Side-chain swaps in a minibinder against a bacterial CoA-binding protein

A tryptophan stands out from a helix near the C-terminus of this bacterial CoA-binding protein, in line with two phenylalanines on the preceding turns. A 92-residue minibinder starts out with its first and fourth helices against this aromatic strip. All structures and binding changes described here come from computer prediction, with nothing measured at the bench.

Target sequence: MNRKEDVDAFLKQNTIALVGASRDKWAFSNVVLRELRERGYRVFPVNPNAEKIGEEKCYPNLDAIPEKVGGALFLTPPKATEGAVREAVGSGVGHFWIQRGAESKAALDFCRENSSKVVSGECIMMFAEPVKSFHAFHRWVWKILGKLPR

Starting binder: SEPEEMLRHLQRLLKEYREAGDEESIKIVEDLIKVVRKFIRLQDNGELTEKNREEIKDEARKVFDKHEHVESGSMLFMLWLAVKAIIHLANQ

Co-folded model of the target and the binder:
């Protein structure tokens, strides 16, 4: 269970690294990037395999960002999240959000062992939603997508 | 059916956006409802051929392209969710 304090603390950070940024305009990360910026966050896209997202500079890691970031938001596939979290802890970032669907037991265990302030299992966009019917629709969509054939 | 469930969600959203007077959001949701209603008609008529499934997906992508520059980031996210859902259901 996430603590309200940890959620609030993350959302109070002014500068966020968005780890798992994508060149694909259809990627969820592009939607999140735009929404967070609209809410006044300074957001730095991070992807070790991209120099640009659209026309915007993308950073290979947190250390390449030219200013101190307060929070790291992980939109990585679960298999990549542990490594990304480990690197972010090494960079001294104090607040983590592991997006709903990006978590793995290994990543969460690492955060607990390192006393990291982490939010997990929640979609950050739930905290941006303006109407209650949107919340219900959002949950419904995640439900149907989570039932993908294996 | 899941397309019918989606229509009900979109109709509730439309009602709330109309009550708020949010014209940009109303247009987005109306365009999405048109695609979902077409999906439902094809499903009900037993006409969900591969060609028609591709047409539904293309129509959903066109709605995204039409509205992707919406000022509201939360509306962009709703649009993204809806399009992903339509494409997922059409691939079933």
């Amino acid at each position: 269970m996430n603590r309200k304090e940890d959620v609030d603390a993350f959302l109070k950070q002014n500068t966020i690294a968005l780890v798992g940024a994508s060149r694909d305009k259809w990627a969820f990360s592009n939607v999140v990037l735009r929404e967070l910026r609209e809410r006044g966050y300074r957001v730095f896209p991070v992807n070790p395999n991209a120099e640009k997202i659209g026309e915007e500079k993308c950073y290979p890691n947190l250390d390449a960002i030219p200013e101190k970031v307060g929070g790291a938001l992980f939109l990585t596939p679960p298999k990549a999240t542990e490594g990304a979290v480990r690197e972010a802890v090494g960079s001294g970032v104090g607040h983590f959000w592991i997006q709903r669907g990006a978590e793995s037991k290994a990543a969460l265990d690492f955060c607990r062992e390192n006393s990291s302030k982490v939010v997990s299992g929640e979609c950050i966009m739930m905290f941006a939603e303006p109407v209650k019917s949107f919340h219900a629709f959002h949950r419904w969509v995640w439900k149907i997508l989570g039932k993908l054939p294996r | 059916s899941e397309p019918e469930e989606m229509l009900r969600h979109l109709q509730r959203l439309l009602k709330e956006y109309r009550e708020a007077g949010d014209e940009e959001s109303i247009k987005i949701v109306e365009d999405l409802i048109k695609v979902v209603r077409k999906f439902i008609r094809l499903q009900d008529n037993g006409e969900l051929t591969e060609k028609n499934r591709e047409e539904i997906k293309d129509e959903a992508r066109k709605v995204f392209d039409k509205h992707e520059h919406v000022e509201s980031g939360s509306m962009l996210f709703m649009l993204w969710l809806a399009v992903k859902a339509i494409i997922h259901l059409a691939n079933q």

Each mutant is made from the parent sequence, meaning the best binder so far, and is compared with it. Swaps always refer to binder residues.

The first mutant is L10E + Y17V + F77L. In binder helix 1, L10 only grazes target F137 and Y17 has no steady partner, while F77 in helix 4 rests against target H138. Predicted binding stays about the same, and the swaps are dropped. The mutant cannot be placed on the target with confidence, so the tie says little about what these positions tolerate.

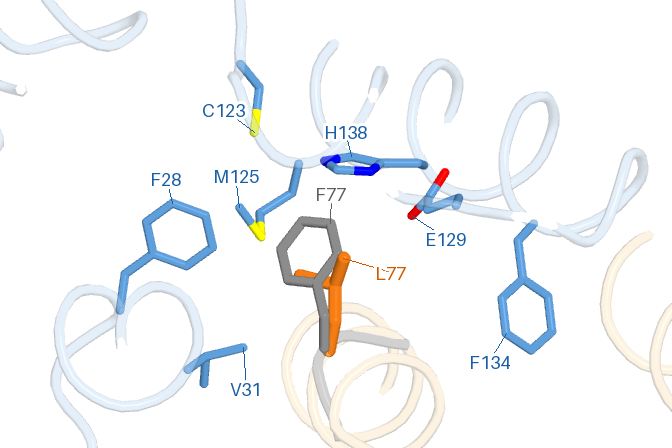
F77L near target F28, V31, M125, F134 and H138, with the old side chain gray, the new one orange and target residues blue. Throughout, dashed lines are the polar contacts of just the one model drawn; only those that persist from model to model count as bonds in the text.

L13F changes a helix 1 leucine that lies against target S133, F134 and F137. The swap is predicted to strengthen binding and enters the parent sequence. The phenylalanine keeps those neighbours and also reaches target V131. Nearby, binder E16 gains hydrogen bonds to the backbone of target K132 and S133, although binder M78 loses touch with target F137. The larger ring probably fills the space better and settles helix 1 against the target loop.

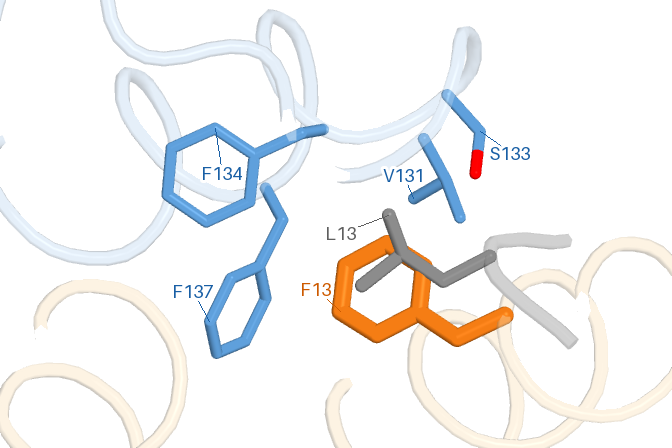
L13F with target V131, S133, F134 and F137.

In E5M + F77E + A85P, the old E5 hydrogen-bonds to target W140 and A85 touches target V141. F77, in the current parent sequence, sits among target F28, V31, M125, A128, F134 and H138. This mutant is predicted to weaken binding greatly and is discarded. No reliable pose emerges. A charge in a largely nonpolar pocket and a proline within helix 4 are both plausible causes, but their effects cannot be separated.

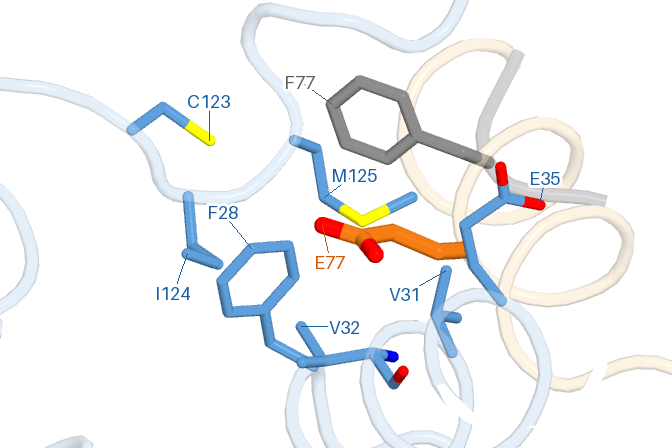
F77E laid onto the earlier design's pose, near target F28, V31, E35 and M125.

H9F + F64L + M78L spans three binder helices. H9 in helix 1 meets target A136, F137 and W140, F64 in helix 3 meets target W26, and M78 in helix 4 meets target F134. The prediction is much stronger binding, and all three swaps carry forward. F9 and L64 keep the old partners, while L78 adds target P130. Binder D65 gains a hydrogen bond to target W26, and binder E68 and L76 close around that ring as R61 leaves it. A better fit at either the proline or the tryptophan could contribute, though this mutant alone cannot assign credit.

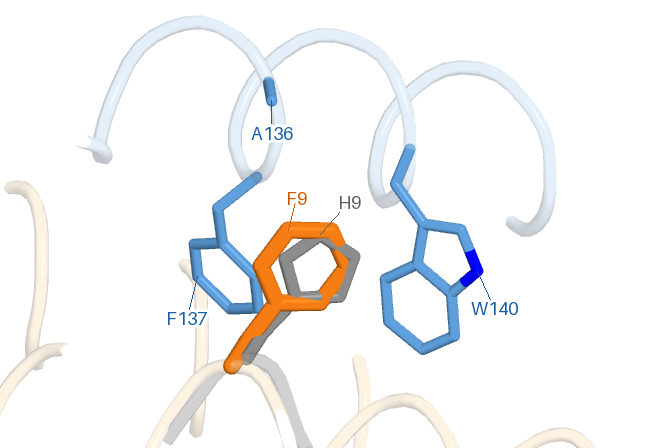
H9F facing target A136, F137 and W140.

M6L replaces a helix 1 methionine in contact with target F137 and W140. Binding is predicted to strengthen, so L6 joins the parent sequence. Leucine touches the same rings, and binder A82 loses its contact with target F137, so the contacts do not explain the gain. One possibility is that leucine, being less flexible than methionine, gives up less freedom on binding.

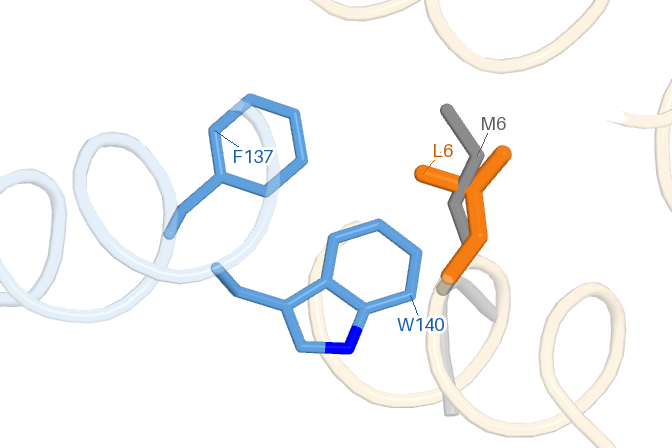
M6L beside target F137 and W140.

Next comes E2R + L76I + L78Y. E2, at the start of helix 1, brushes target W140 and I144. In helix 4, L76 lies against target W26 and R34, and L78 against target P130 and F134. The combination is predicted to weaken binding and is not kept. The binder shifts: R2 reaches target I144, I76 has no steady contact, and Y78 trades target P130 for F137. Binder F13 also loses target V131 and S133. The bulky tyrosine may push the binder off that loop, though the other swaps could share the blame.

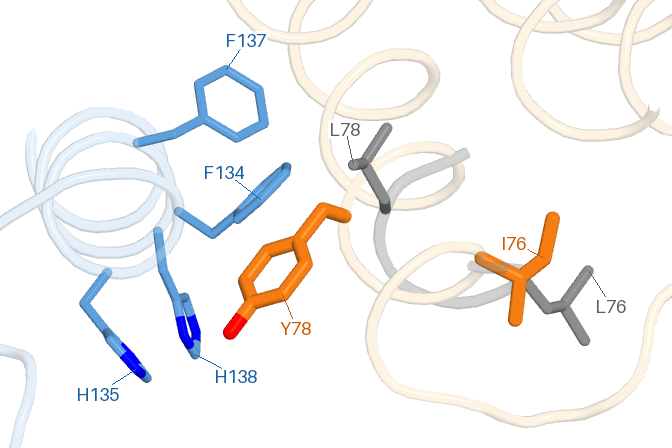
L78Y and L76I, with the old binder laid onto the new pose, near target F134, H135, F137 and H138.

K84R alters a helix 4 lysine that only skims target W26 and L145. Predicted binding is essentially unchanged, and the lysine stays. Arginine makes similarly faint contact, with target L145 and P149, while binder A85 loses target V141. Exchanging one long, positive side chain for another seems to matter little at this edge.

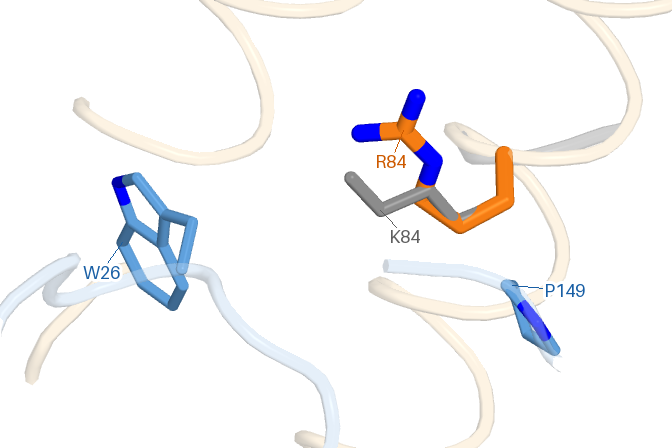
K84R with target W26 and P149.

A85Y puts a large ring in place of the helix 4 alanine next to target V141. It leaves predicted binding about where it was and is not adopted. Tyrosine spreads across target W140, V141 and I144. However, binder E5 loses its hydrogen bond to target W140, binder L6 loses the same ring, and binder H88 loses its hydrogen bond to the backbone of target I144. The new contacts appear to be paid for with existing ones.

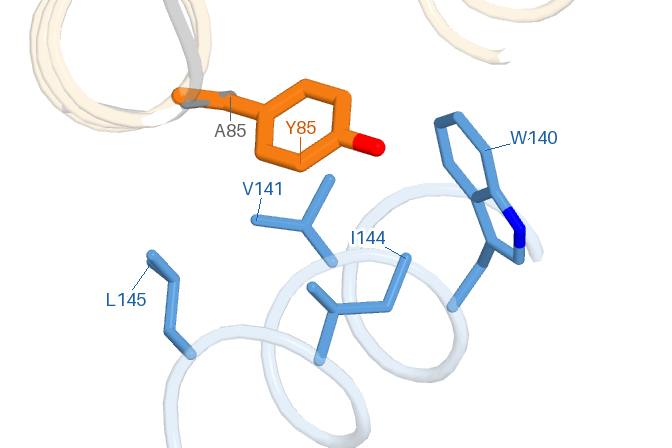
A85Y among target W140, V141, I144 and L145.

L78M restores the original methionine where leucine touches target P130 and F134. This single swap is predicted to weaken binding sharply, so L78 remains. Like tyrosine before it, methionine contacts target F134 and F137 but misses P130. Binder Y17 also loses its hydrogen bond to that proline's backbone, and binder S74 loses target A128. Leucine's compact, branched shape probably seats the binder against this loop, which suggests that M78L mattered in the earlier triple swap.

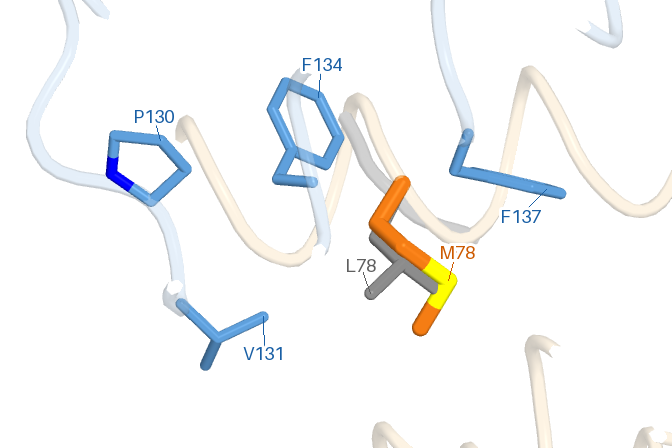
L78M near target P130, V131, F134 and F137.

L64V + D65E + W80M changes three neighbours of target W26. From helix 3, L64 leans on it and D65 hydrogen-bonds to it. From helix 4, W80 hydrogen-bonds to its backbone and touches target F28 and V31. Much weaker binding is predicted, and the parent sequence stands. None of the new residues holds a steady target contact. Each loss has a plausible cause: valine is shorter than leucine, glutamate moves the carboxylate outward, and methionine lacks tryptophan's broad ring and NH donor. Their separate costs are unknown.

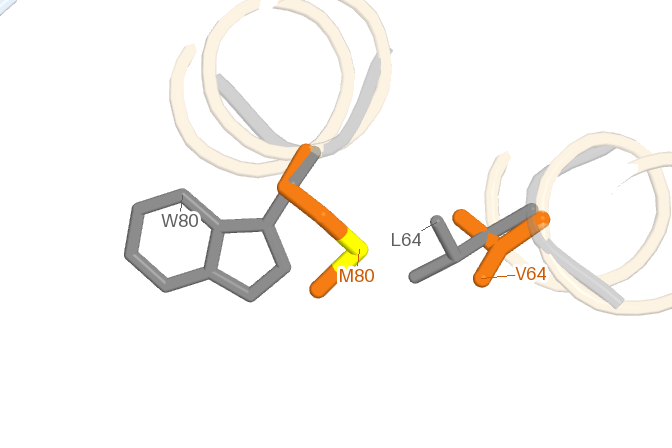
W80M and L64V, with the old binder laid onto the new pose and no target residue close enough to draw.

In F9M + E16H + L89V, the old F9 covers target A136, F137 and W140. E16 touches target V131 and hydrogen-bonds to S133 and the K132 backbone, while L89, near the end of helix 4, meets target I144. Predicted binding weakens steeply, and the mutant is set aside. M9 keeps target F137 and W140, but H16 and V89 have no stable partners, and binder R12, F13 and Y17 each lose some contact with the target loop. Histidine probably cannot replace a carboxylate that accepts several hydrogen bonds, although the shorter valine may also contribute.

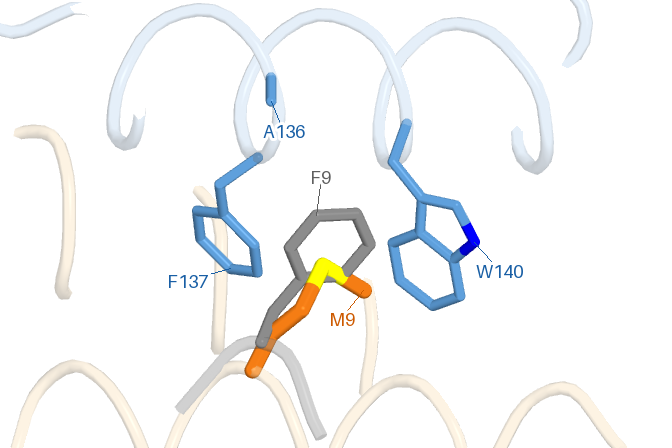
F9M with target A136, F137 and W140.

L64M + V70L changes the helix 3 leucine beside target W26 and a loop valine whose backbone hydrogen-bonds to target R34. The pair is predicted to weaken binding, so neither swap is retained. Both new residues preserve those interactions, but binder E68 loses contact with target K25 and binder L76 with target W26. The cost may lie in a disturbed fit around the tryptophan, arising from either swap.

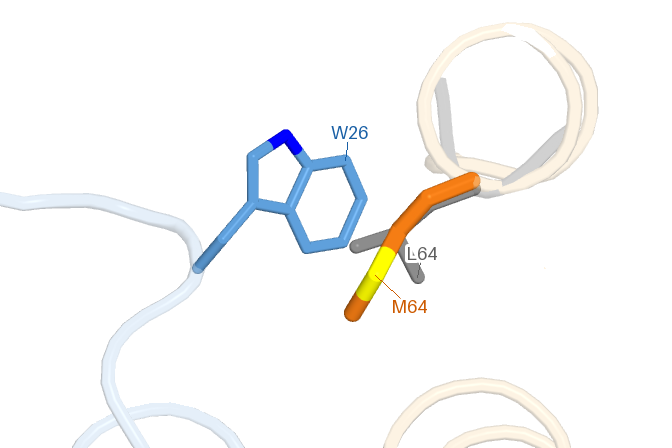
L64M beside target W26.

E2N + E71P replaces two peripheral glutamates. E2 lightly touches target W140 and I144, and E71, in the loop before helix 4, lightly touches target R34 and E38. Together the swaps are predicted to strengthen binding, and the mutant becomes the parent sequence. N2 rests on target W140, while P71 only grazes target R34. Binder E16 and L76 gain contact with target K132 and V31 respectively, as binder Y17 and E68 give up some interactions. Proline may stiffen the loop, and removing a negative charge near target E38 may help, but neither swap is tested alone.

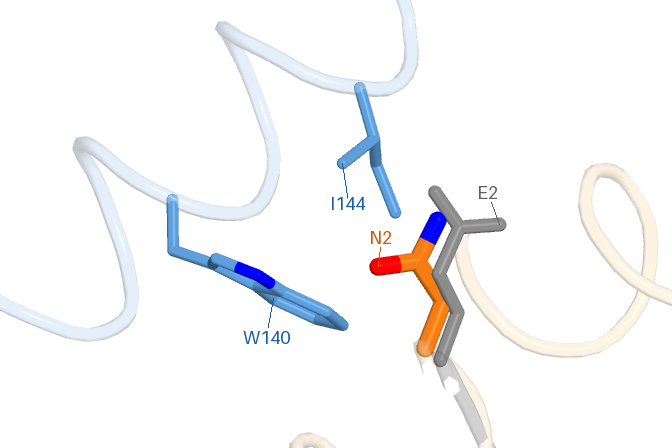
E2N near target W140 and I144.

R12Q + K84R involves a helix 1 arginine lying against target S133 and the helix 4 lysine, which now contacts target P149. A large drop in predicted binding rules this mutant out. Q12 hardly reaches target S133, and R84 now hydrogen-bonds to the backbone of target W26. Since K84R alone made little difference, R12Q is the likelier cause, with the caveat that the parent sequence has changed in between.

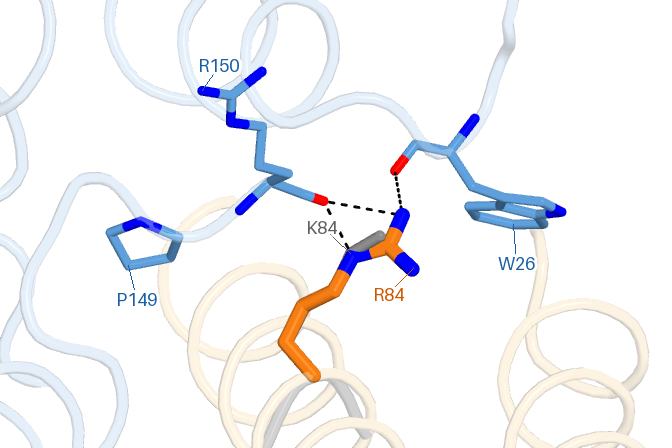
K84R with target W26, P149 and R150.

F9N puts a small polar side chain where the helix 1 ring meets target A136, F137 and W140. Binding is predicted to hold about steady, and F9 is left in place. Asparagine touches only target F137, while binder Y17 regains its hydrogen bond to the backbone of target P130. That bond may compensate, or the ring may contribute less than its contacts suggest.

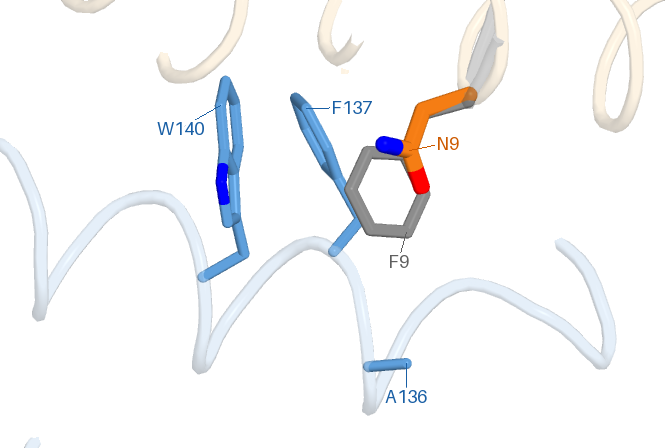
F9N facing target A136, F137 and W140.

The best design overall carries E2N + M6L + H9F + L13F + F64L + E71P + M78L. It is predicted to bind much more strongly than the starting binder, and its interface is modelled with confidence.

Final binder: SNPEELLRFLQRFLKEYREAGDEESIKIVEDLIKVVRKFIRLQDNGELTEKNREEIKDEARKVLDKHEHVPSGSMLFLLWLAVKAIIHLANQ

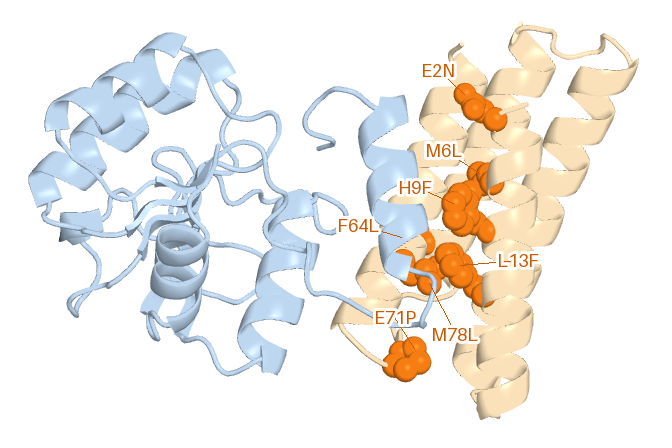
The final complex, with the target pale blue, the binder pale orange and side chains that differ from the start as orange spheres.

Against this target, the predictions favor nonpolar side chains of particular shapes along the aromatic strip and the loop before it. Single swaps give the clearest support to binder L6 against target F137 and W140, binder F13 across target V131, F134 and F137, and binder L78 against target P130 and F134. Evidence from combined swaps favors keeping binder E16 for its hydrogen bonds to the loop, R12 beside target S133, and the F77 ring in its nonpolar pocket. Around target W26, it favors a leucine at binder position 64, a short carboxylate at 65 and a tryptophan at 80. Binder N2 and P71 are favored as a pair.

The predictions argue against methionine at binder position 78 and, less directly, against tyrosine there, a charge at 77, proline within helix 4, and shorter side chains at 64 or 89. Extra bulk at binder position 85 brings no predicted benefit, and position 9 does not appear to need a ring. A larger side chain seems most useful when its neighbours can keep their own hold on the target.